Editing a nanobody against an IS3 family transposase

The target is an IS3 family transposase from Bacillaceae, possibly one domain of it: NILDRNFQSDRPLEKLVTDITYLPYGQKQLYLSSILDLYNGEVIAFTIGDKQDTAFVLDTLDQLPMLPENCVLHSDQGSVYTSYEYQKAVKTKGITMSMSRKGTPADNASIESFHSSLKSETFYLNSLESTTTTIVEQTVETYIHYYNNIRIQTKLNNQPPVTYRQLAA

The starting nanobody, numbered sequentially along the chain: EVQLQASGGGLVQPGGSLRLSCAASGIIIGIAVMSWYRQAPGKQREVVATIAFSGYTDYQDSVEGRFTISRDMAKNTVYLQMNSLKPEDTAVYFCNALLLSSSSGNYWGQGTQVTVSS

A model of the two together, with the target as the first chain:
């Protein structure tokens, strides 16, 4: 499986992964589009929205900083990522696009782990009567900041992702 | 308007215990990252313990096993149980809430003094 070996990264901004996850609350749901750096699992771009169209994932892509040559961006074969507009934007940024095999979900432990942690740690919002779109947005924004800067990960020498990156520089 | 009121500090002998409380208003502590920080004289403020979201906790190495952060959602209050206190734990302790919004994300309480000496 090419995915297991090709997703190890020795430096920042070398290999990135992107996906969309659902954020249900009450009778509604929001979507979270994220781009993670496989070097340390850091979330380097994200967008929260009520639609998962091409504009949604382009907003996330546009948040990326200046990238080194030969940066690889991995995704599944979702229609937004295979769209002409997305492929064109990726190529314009000098990014090499990689995709999971057809019919196989994106098989990347880092973004799956991030989505799982986010959902399990914020799942209690679904039981709060007062949960609104604004509260969900604030919680996700706060969680991502916490995840990057505060939440300790054992695989990163018991450091949060941003600290791990800064100490290795 | 967010307000954090820290209390429970005091003077204690080495090996003793204290329990700090941080009562919050204007914010739901369950959707914020709640932390205790401390600042010893002449030193920078440092994070001691954090509790977040569904109850996930982290601790500074020097206090792990001795301090326990907890919260009571019904009282909207965060606690720091400090056991086996040492003179190096002497500091002003601050409660912090992190909840991002369009313009601000950090809210600080007034400090409460903890002094560990014989």
């Amino acid at each position: 499986n090419i995915l297991d070996r090709n997703f190890q990264s020795d430096r920042p901004l070398e290999k990135l992964v992107t996906d969309i996850t659902y954020l249900p609350y009450g009778q509604k749901q929001l979507y979270l589009s994220s781009i993670l750096d496989l070097y340390n699992g850091e979330v380097i771009a994200f967008t929260i929205g009520d639609k998962q169209d091409t504009a949604f994932v382009l907003d996330t892509l546009d948040q990326l900083p200046m990238l080194p040559e030969n940066c690889v961006l991995h995704s599944d074969q979702g229609s937004v990522y295979t769209s002409y507009e997305y492929q064109k934007a990726v190529k314009t940024k000098g990014i090499t696009m990689s995709m999971s095999r057809k019919g196989t979900p994106a098989d990347n432990a880092s973004i799956e782990s991030f989505h799982s942690s986010l959902k399990s740690e914020t799942f209690y919002l679904n039981s709060l009567e007062s949960t609104t779109t604004t509260i969900v947005e604030q919680t996700v924004e706060t969680y991502i900041h916490y995840y990057n800067n505060i939440r300790i990960q054992t695989k990163l020498n018991n450091q949060p992702p941003v600290t791990y990156r800064q100490l290795a520089a | 308007e967010v307000q954090l009121q820290a209390s429970g500090g005091g003077l204690v002998q080495p090996g003793g215990s204290l329990r700090l409380s941080c009562a919050a208003s204007g914010i739901i502590i369950g959707i914020a990252v709640m932390s205790w920080y401390r600042q010893a004289p002449g030193k920078q403020r440092e994070v001691v313990a954090t509790i977040a979201f569904s109850g996930y906790t982290d601790y500074q190495d020097s206090v792990e096993g001795r301090f326990t952060i907890s919260r009571d959602m019904a009282k909207n209050t965060v606690y720091l149980q400090m056991n086996s206190l040492k003179p190096e734990d002497t500091a002003v302790y601050f409660c912090n809430a992190l909840l991002l919004s369009s313009s601000s994300g950090n809210y600080w309480g007034q400090g409460t003094q903890v002094t560990v000496s014989s």

All structures here are computed, and every binding outcome is a prediction drawn from a modelled interface rather than a measurement.

The first variant, S103G, edits a CDR3 serine that has no steady contact with the target. It is predicted to be advantageous and becomes the parent sequence. The backbones of binder S102 and G103 now hydrogen-bond to target E141, while binder L100 loses its backbone bond to target Q138. Glycine's flexibility may let the loop settle against E141.

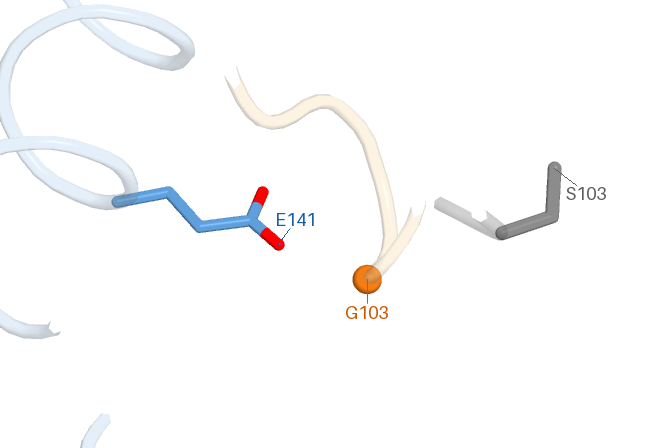
S103G near target E141, with the old side chain gray, the new one orange and target residues blue. In every panel, a dashed line is a polar contact in that particular model; a bond that most other predictions lack is treated as absent in the text.

I31L+F53P+L98P+L100G alters binder F53, nestled among target T122, T139, T142, Y143 and Y146; L98 and L100, both against target T142 and H145; and I31, which only grazes the target. This variant is expected to be a far weaker binder. No reliable pose emerges, plausibly because several large nonpolar side chains disappear together.

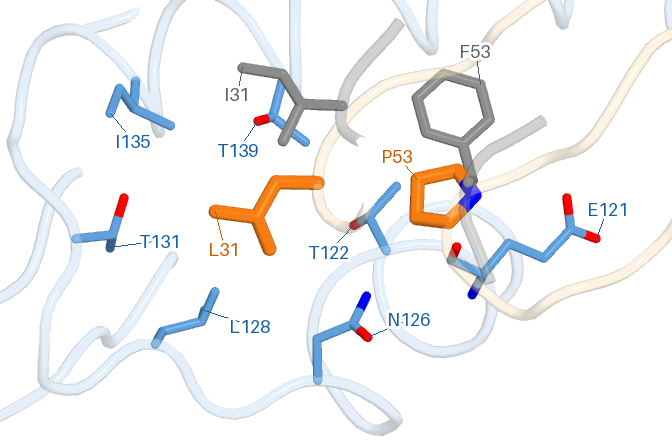
F53P and I31L, with target E121, T122, L128, I135 and T139.

In A52S+D58E+L99N+S101L, binder A52 starts against target Y146 and L99 against Q138, while D58 and S101 make only glancing contacts. The set is predicted to be severely damaging. The model cannot place it confidently; making two nonpolar contacts polar may contribute.

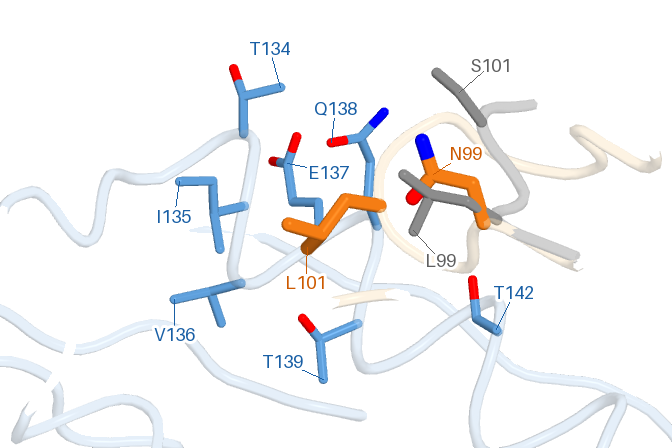
S101L and L99N, overlaid on the parent's pose near target I135, Q138 and T139.

D58P replaces a CDR2 aspartate that brushes target I152. The variant is expected to be a stronger binder and is carried forward. The proline merely brushes target I150, so contacts do not explain the gain.

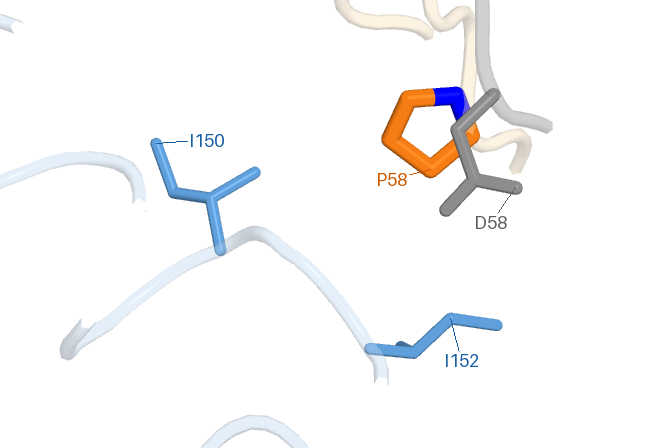
D58P beside target I150 and I152.

S54Y+Y56S+L99W+S101R spans CDR2 and CDR3. Binder S54 rests on target E121 and shares a backbone-to-backbone hydrogen bond with it, Y56 lies on Y146 and I152, L99 meets Q138, and S101 skims Q138 and E141. The combination is predicted to be advantageous, and all four edits enter the parent sequence.

Y54 keeps the bond and adds target F123 and Y124, S56 makes a backbone hydrogen bond to target Y146, W99 covers target I135, Q138 and T139, and R101 leans on Q138. Binder I28, T50 and M73 gain contact with target L128, I150 and Y124 respectively, though binder G30 loses its bond to Y124. The new rings probably bury more surface, but no edit can be credited alone.

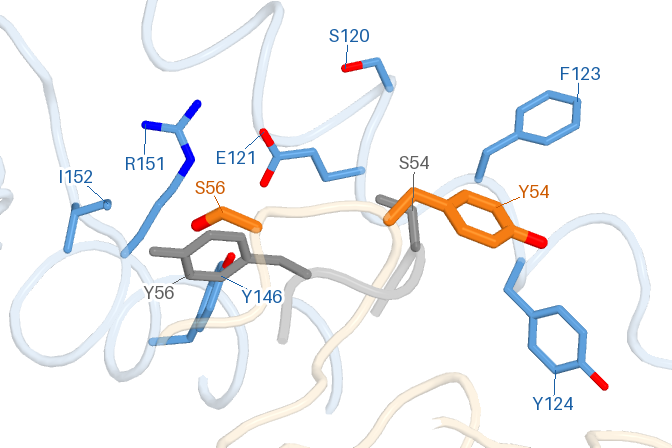
S54Y and Y56S, with target E121, F123, Y124, Y146 and I152.

I31L+A52L+Y54S+W99R changes both of those rings, along with binder I31, which contacts target L125 and T139, and A52, on target Y146. A much weaker binder is expected. The pose shifts: L31 has no steady contact, S54 retains only target E121, and R99 only Q138. L52 reaches E121 as well as Y146, and new contacts form elsewhere, but these apparently cannot replace the lost packing.

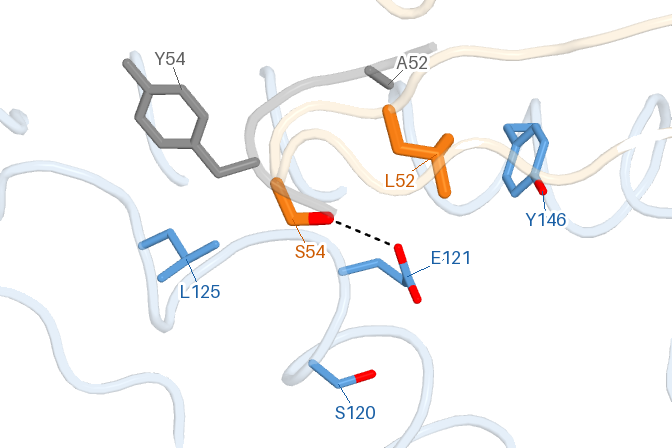
Y54S and A52L, with target S120, E121, L125 and Y146.

I28T+Y54H+G55F+S56Q edits binder I28, on target L128, and the CDR2 stretch facing target E121, F123, Y124 and Y146. It is predicted to be damaging. T28 hardly reaches L128, H54 loses Y124 and the E121 bond, Q56 loses the Y146 bond, and F55 adds little. The loop probably fits less closely.

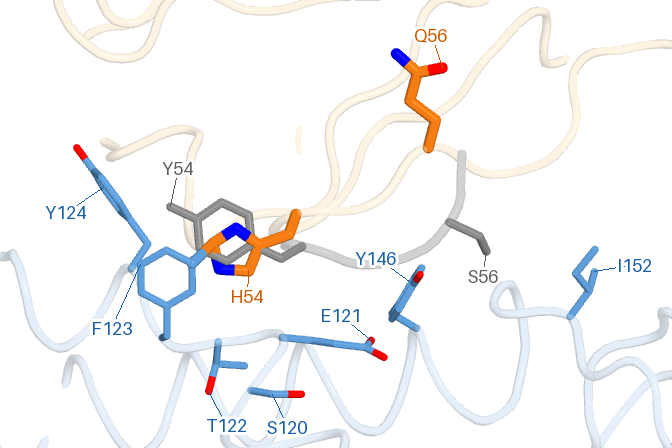
Y54H and S56Q, with target E121, F123, Y124 and Y146.

G30Y puts a ring on a CDR1 glycine that just touches target Y124. The predicted effect is strongly damaging. Y30 packs against Y124 and bonds to it through the backbone, but binder I28 loses target L128, and binder I31 loses L125 and T139. The added bulk seems to displace its neighbours, so a good local contact can cost more than it brings.

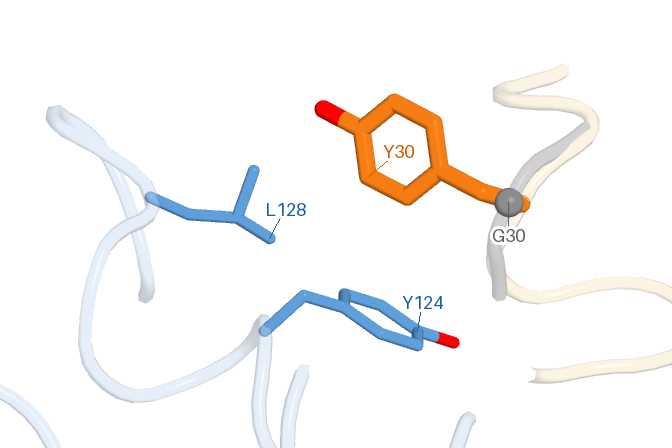
G30Y near target Y124 and L128.

G55D adds charge to a CDR2 glycine lightly touching target E121 and Y146. This variant is expected to be a weaker binder. D55 forms a salt bridge with target R151 but sits near the like-charged E121, and binder Y54 loses its E121 bond and Y124 contact. Repulsion or lost backbone freedom may outweigh the bridge.

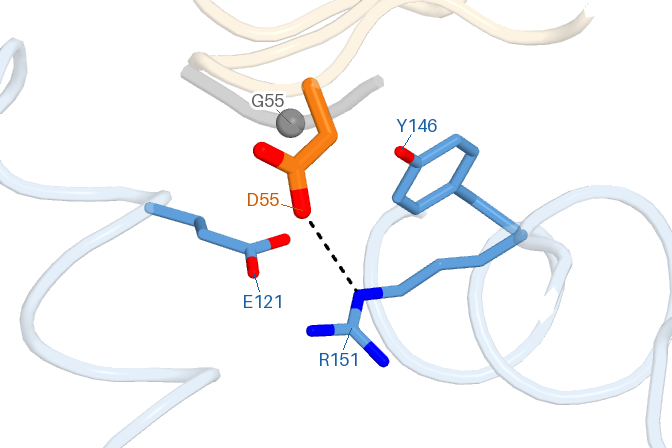
G55D among target E121, Y146 and R151.

F53P+P58E+S102E+G103F replaces binder F53, surrounded by target E121, T122, T142, Y143 and Y146; P58, at the edge of target I150; and the two residues bonded to target E141. The result is predicted to be severely damaging. There is no dependable pose, and F53P is a suspect, since proline cannot fill the ring's space.

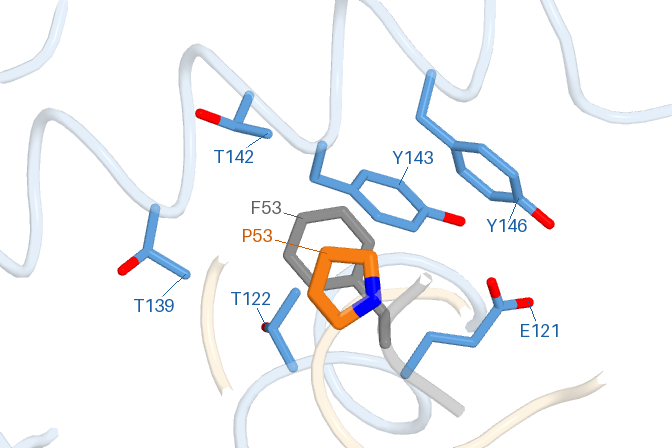
F53P, with target E121, T122, T142, Y143 and Y146.

In V33A+T50N+W99F+L100V, binder V33 starts on target Y146, T50 on I150, W99 on I135, Q138 and T139, and L100 on E141, T142 and H145. Predicted binding is far weaker. No pose is convincing, perhaps because shrinking several nonpolar side chains leaves gaps.

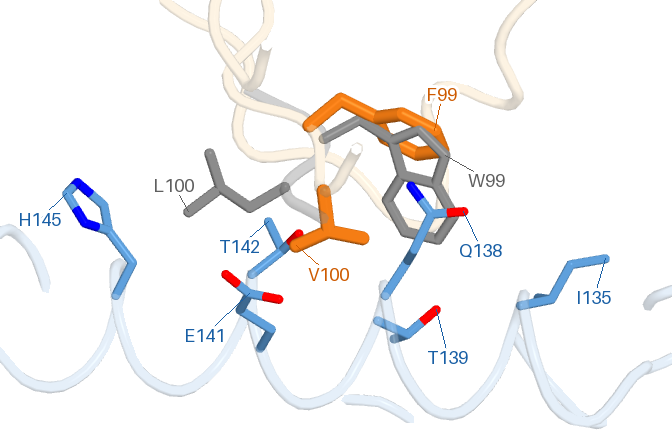
L100V and W99F, overlaid on the parent's pose near target I135, Q138, T142 and H145.

I28L+F53R+Y54M+L100N changes the binder's contact with target L128, both CDR2 rings around target E121, and the leucine on target T142 and H145. It too is predicted to be very damaging. The pose is unresolved; burying charged or polar groups at binder positions 53 and 100 is probably costly.

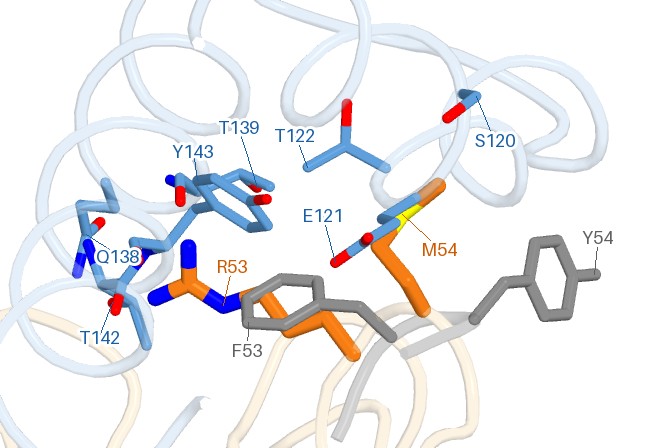
F53R and Y54M, overlaid on the parent's pose near target E121, T122, T142 and Y143.

Y54I+S56T+L98E+L100W edits the binder residues bonded to target E121 and Y146 and both leucines on target H145. The variant is expected to be a much weaker binder. E98 hydrogen-bonds to H145 and W100 keeps the leucine's contacts, but both CDR2 bonds vanish, I54 loses target F123 and Y124, and binder W99 loses target I135 and T139. Both loops appear less well seated.

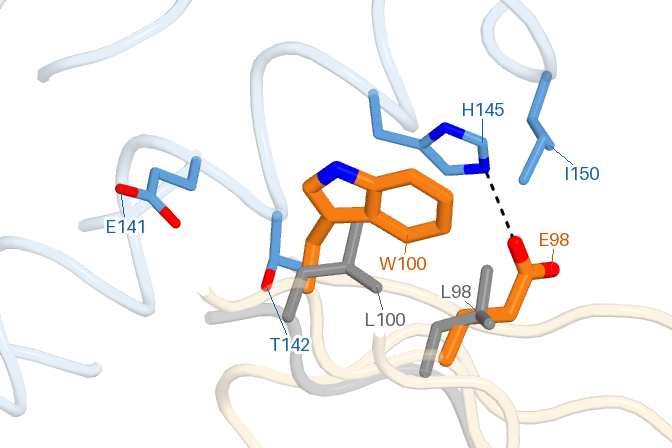
L100W and L98E, with target E141, T142 and H145.

I28L+S56N+R101T+G103D alters binder residues that contact target L128, Y146, Q138 and E141, in that order. It is predicted to be tolerated, with about the same binding, and the parent sequence stays. L28 holds L128, and N56 keeps the Y146 bond while adding one to the backbone of target I152. T101 scarcely reaches Q138, binder W99 loses target I135, and binder positions 102 and 103 lose their E141 bonds. Gains and losses may cancel.

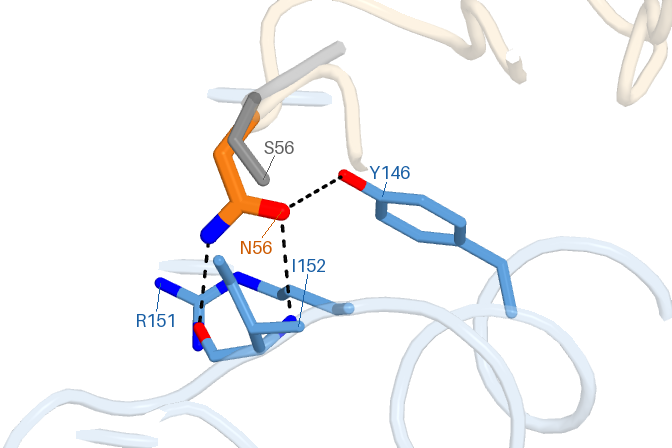
S56N beside target Y146, R151 and I152.

G55F+S56T+L100F+S102D changes binder G55, near target E121; S56, bonded to Y146; L100, on E141, T142 and H145; and S102, bonded to E141. The prediction is that it is heavily damaging. F55 packs against E121 and F100 preserves the leucine's contacts, yet binder positions 54, 56, 102 and 103 all lose hydrogen bonds, which likely accounts for the drop.

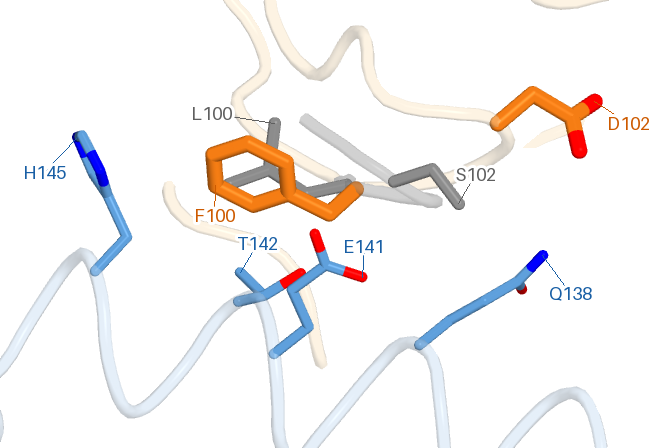
L100F and S102D, with target Q138, E141, T142 and H145.

A32L enlarges a CDR1 alanine that grazes target T142. This edit alone is expected to give a far weaker binder. No credible pose is found, suggesting that leucine crowds the interface or distorts the loop.

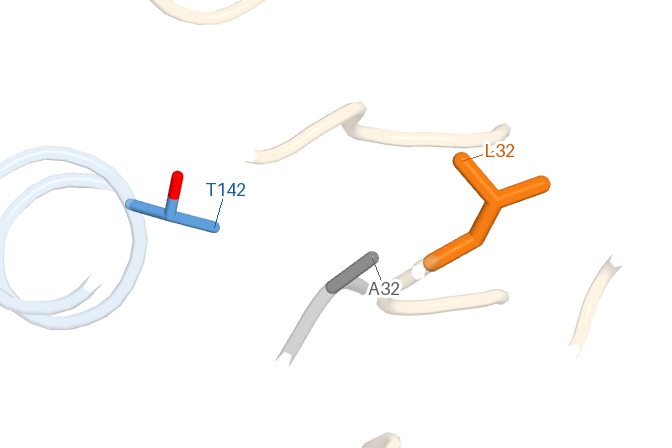
A32L beside target T142.

G30V+T50L+L98W+S102N edits binder G30, close to target Y124; T50, on I150; L98, on H145; and S102, bonded to E141. It is predicted to be severely damaging. The model settles on no trustworthy pose. Bulk at position 30 may again interfere, though the edits cannot be separated.

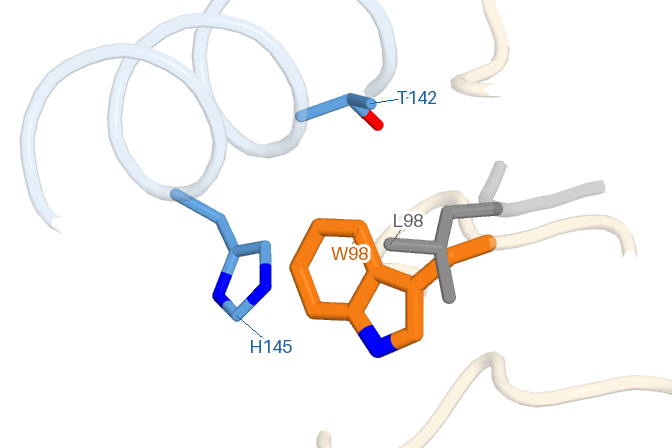
L98W near target T142 and H145.

The best design is S54Y+Y56S+D58P+L99W+S101R+S103G. It has a confidently modelled interface and is expected to be a far stronger binder than the starting nanobody.

Its sequence is: EVQLQASGGGLVQPGGSLRLSCAASGIIIGIAVMSWYRQAPGKQREVVATIAFYGSTPYQDSVEGRFTISRDMAKNTVYLQMNSLKPEDTAVYFCNALWLRSGSGNYWGQGTQVTVSS

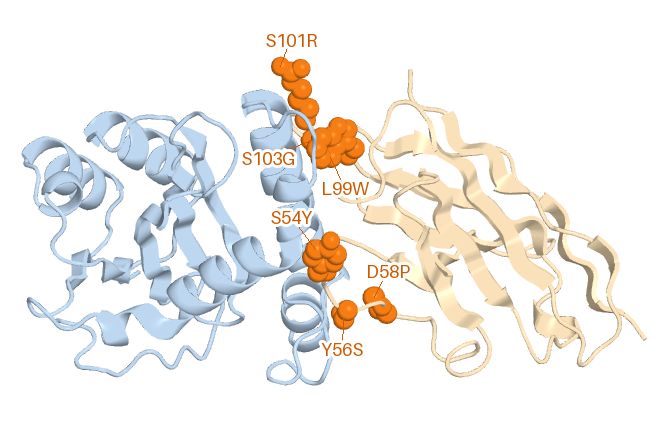
The final complex, with the target pale blue, the binder pale orange and side chains that differ from the start as orange spheres.

On this largely helical target surface, the predictions favor broad nonpolar packing supported by backbone hydrogen bonds. Binder F53 sits among target T122, T142, Y143 and Y146, Y54 covers E121, F123 and Y124, W99 spans I135, Q138 and T139, and L100 lies on E141, T142 and H145. Aromatic rings appear to suit the first three positions and leucine the fourth, although each was changed only alongside other edits.

Around this core, the predictions favor aliphatic side chains at binder positions 28, 31, 33 and 98, serine or asparagine at 56 to keep the bond to target Y146, proline at 58, and glycine rather than serine at 103. They argue against bulk at binder positions 30 and 32, negative charge at 55 beside target E121, and any new contact bought by unseating its neighbours.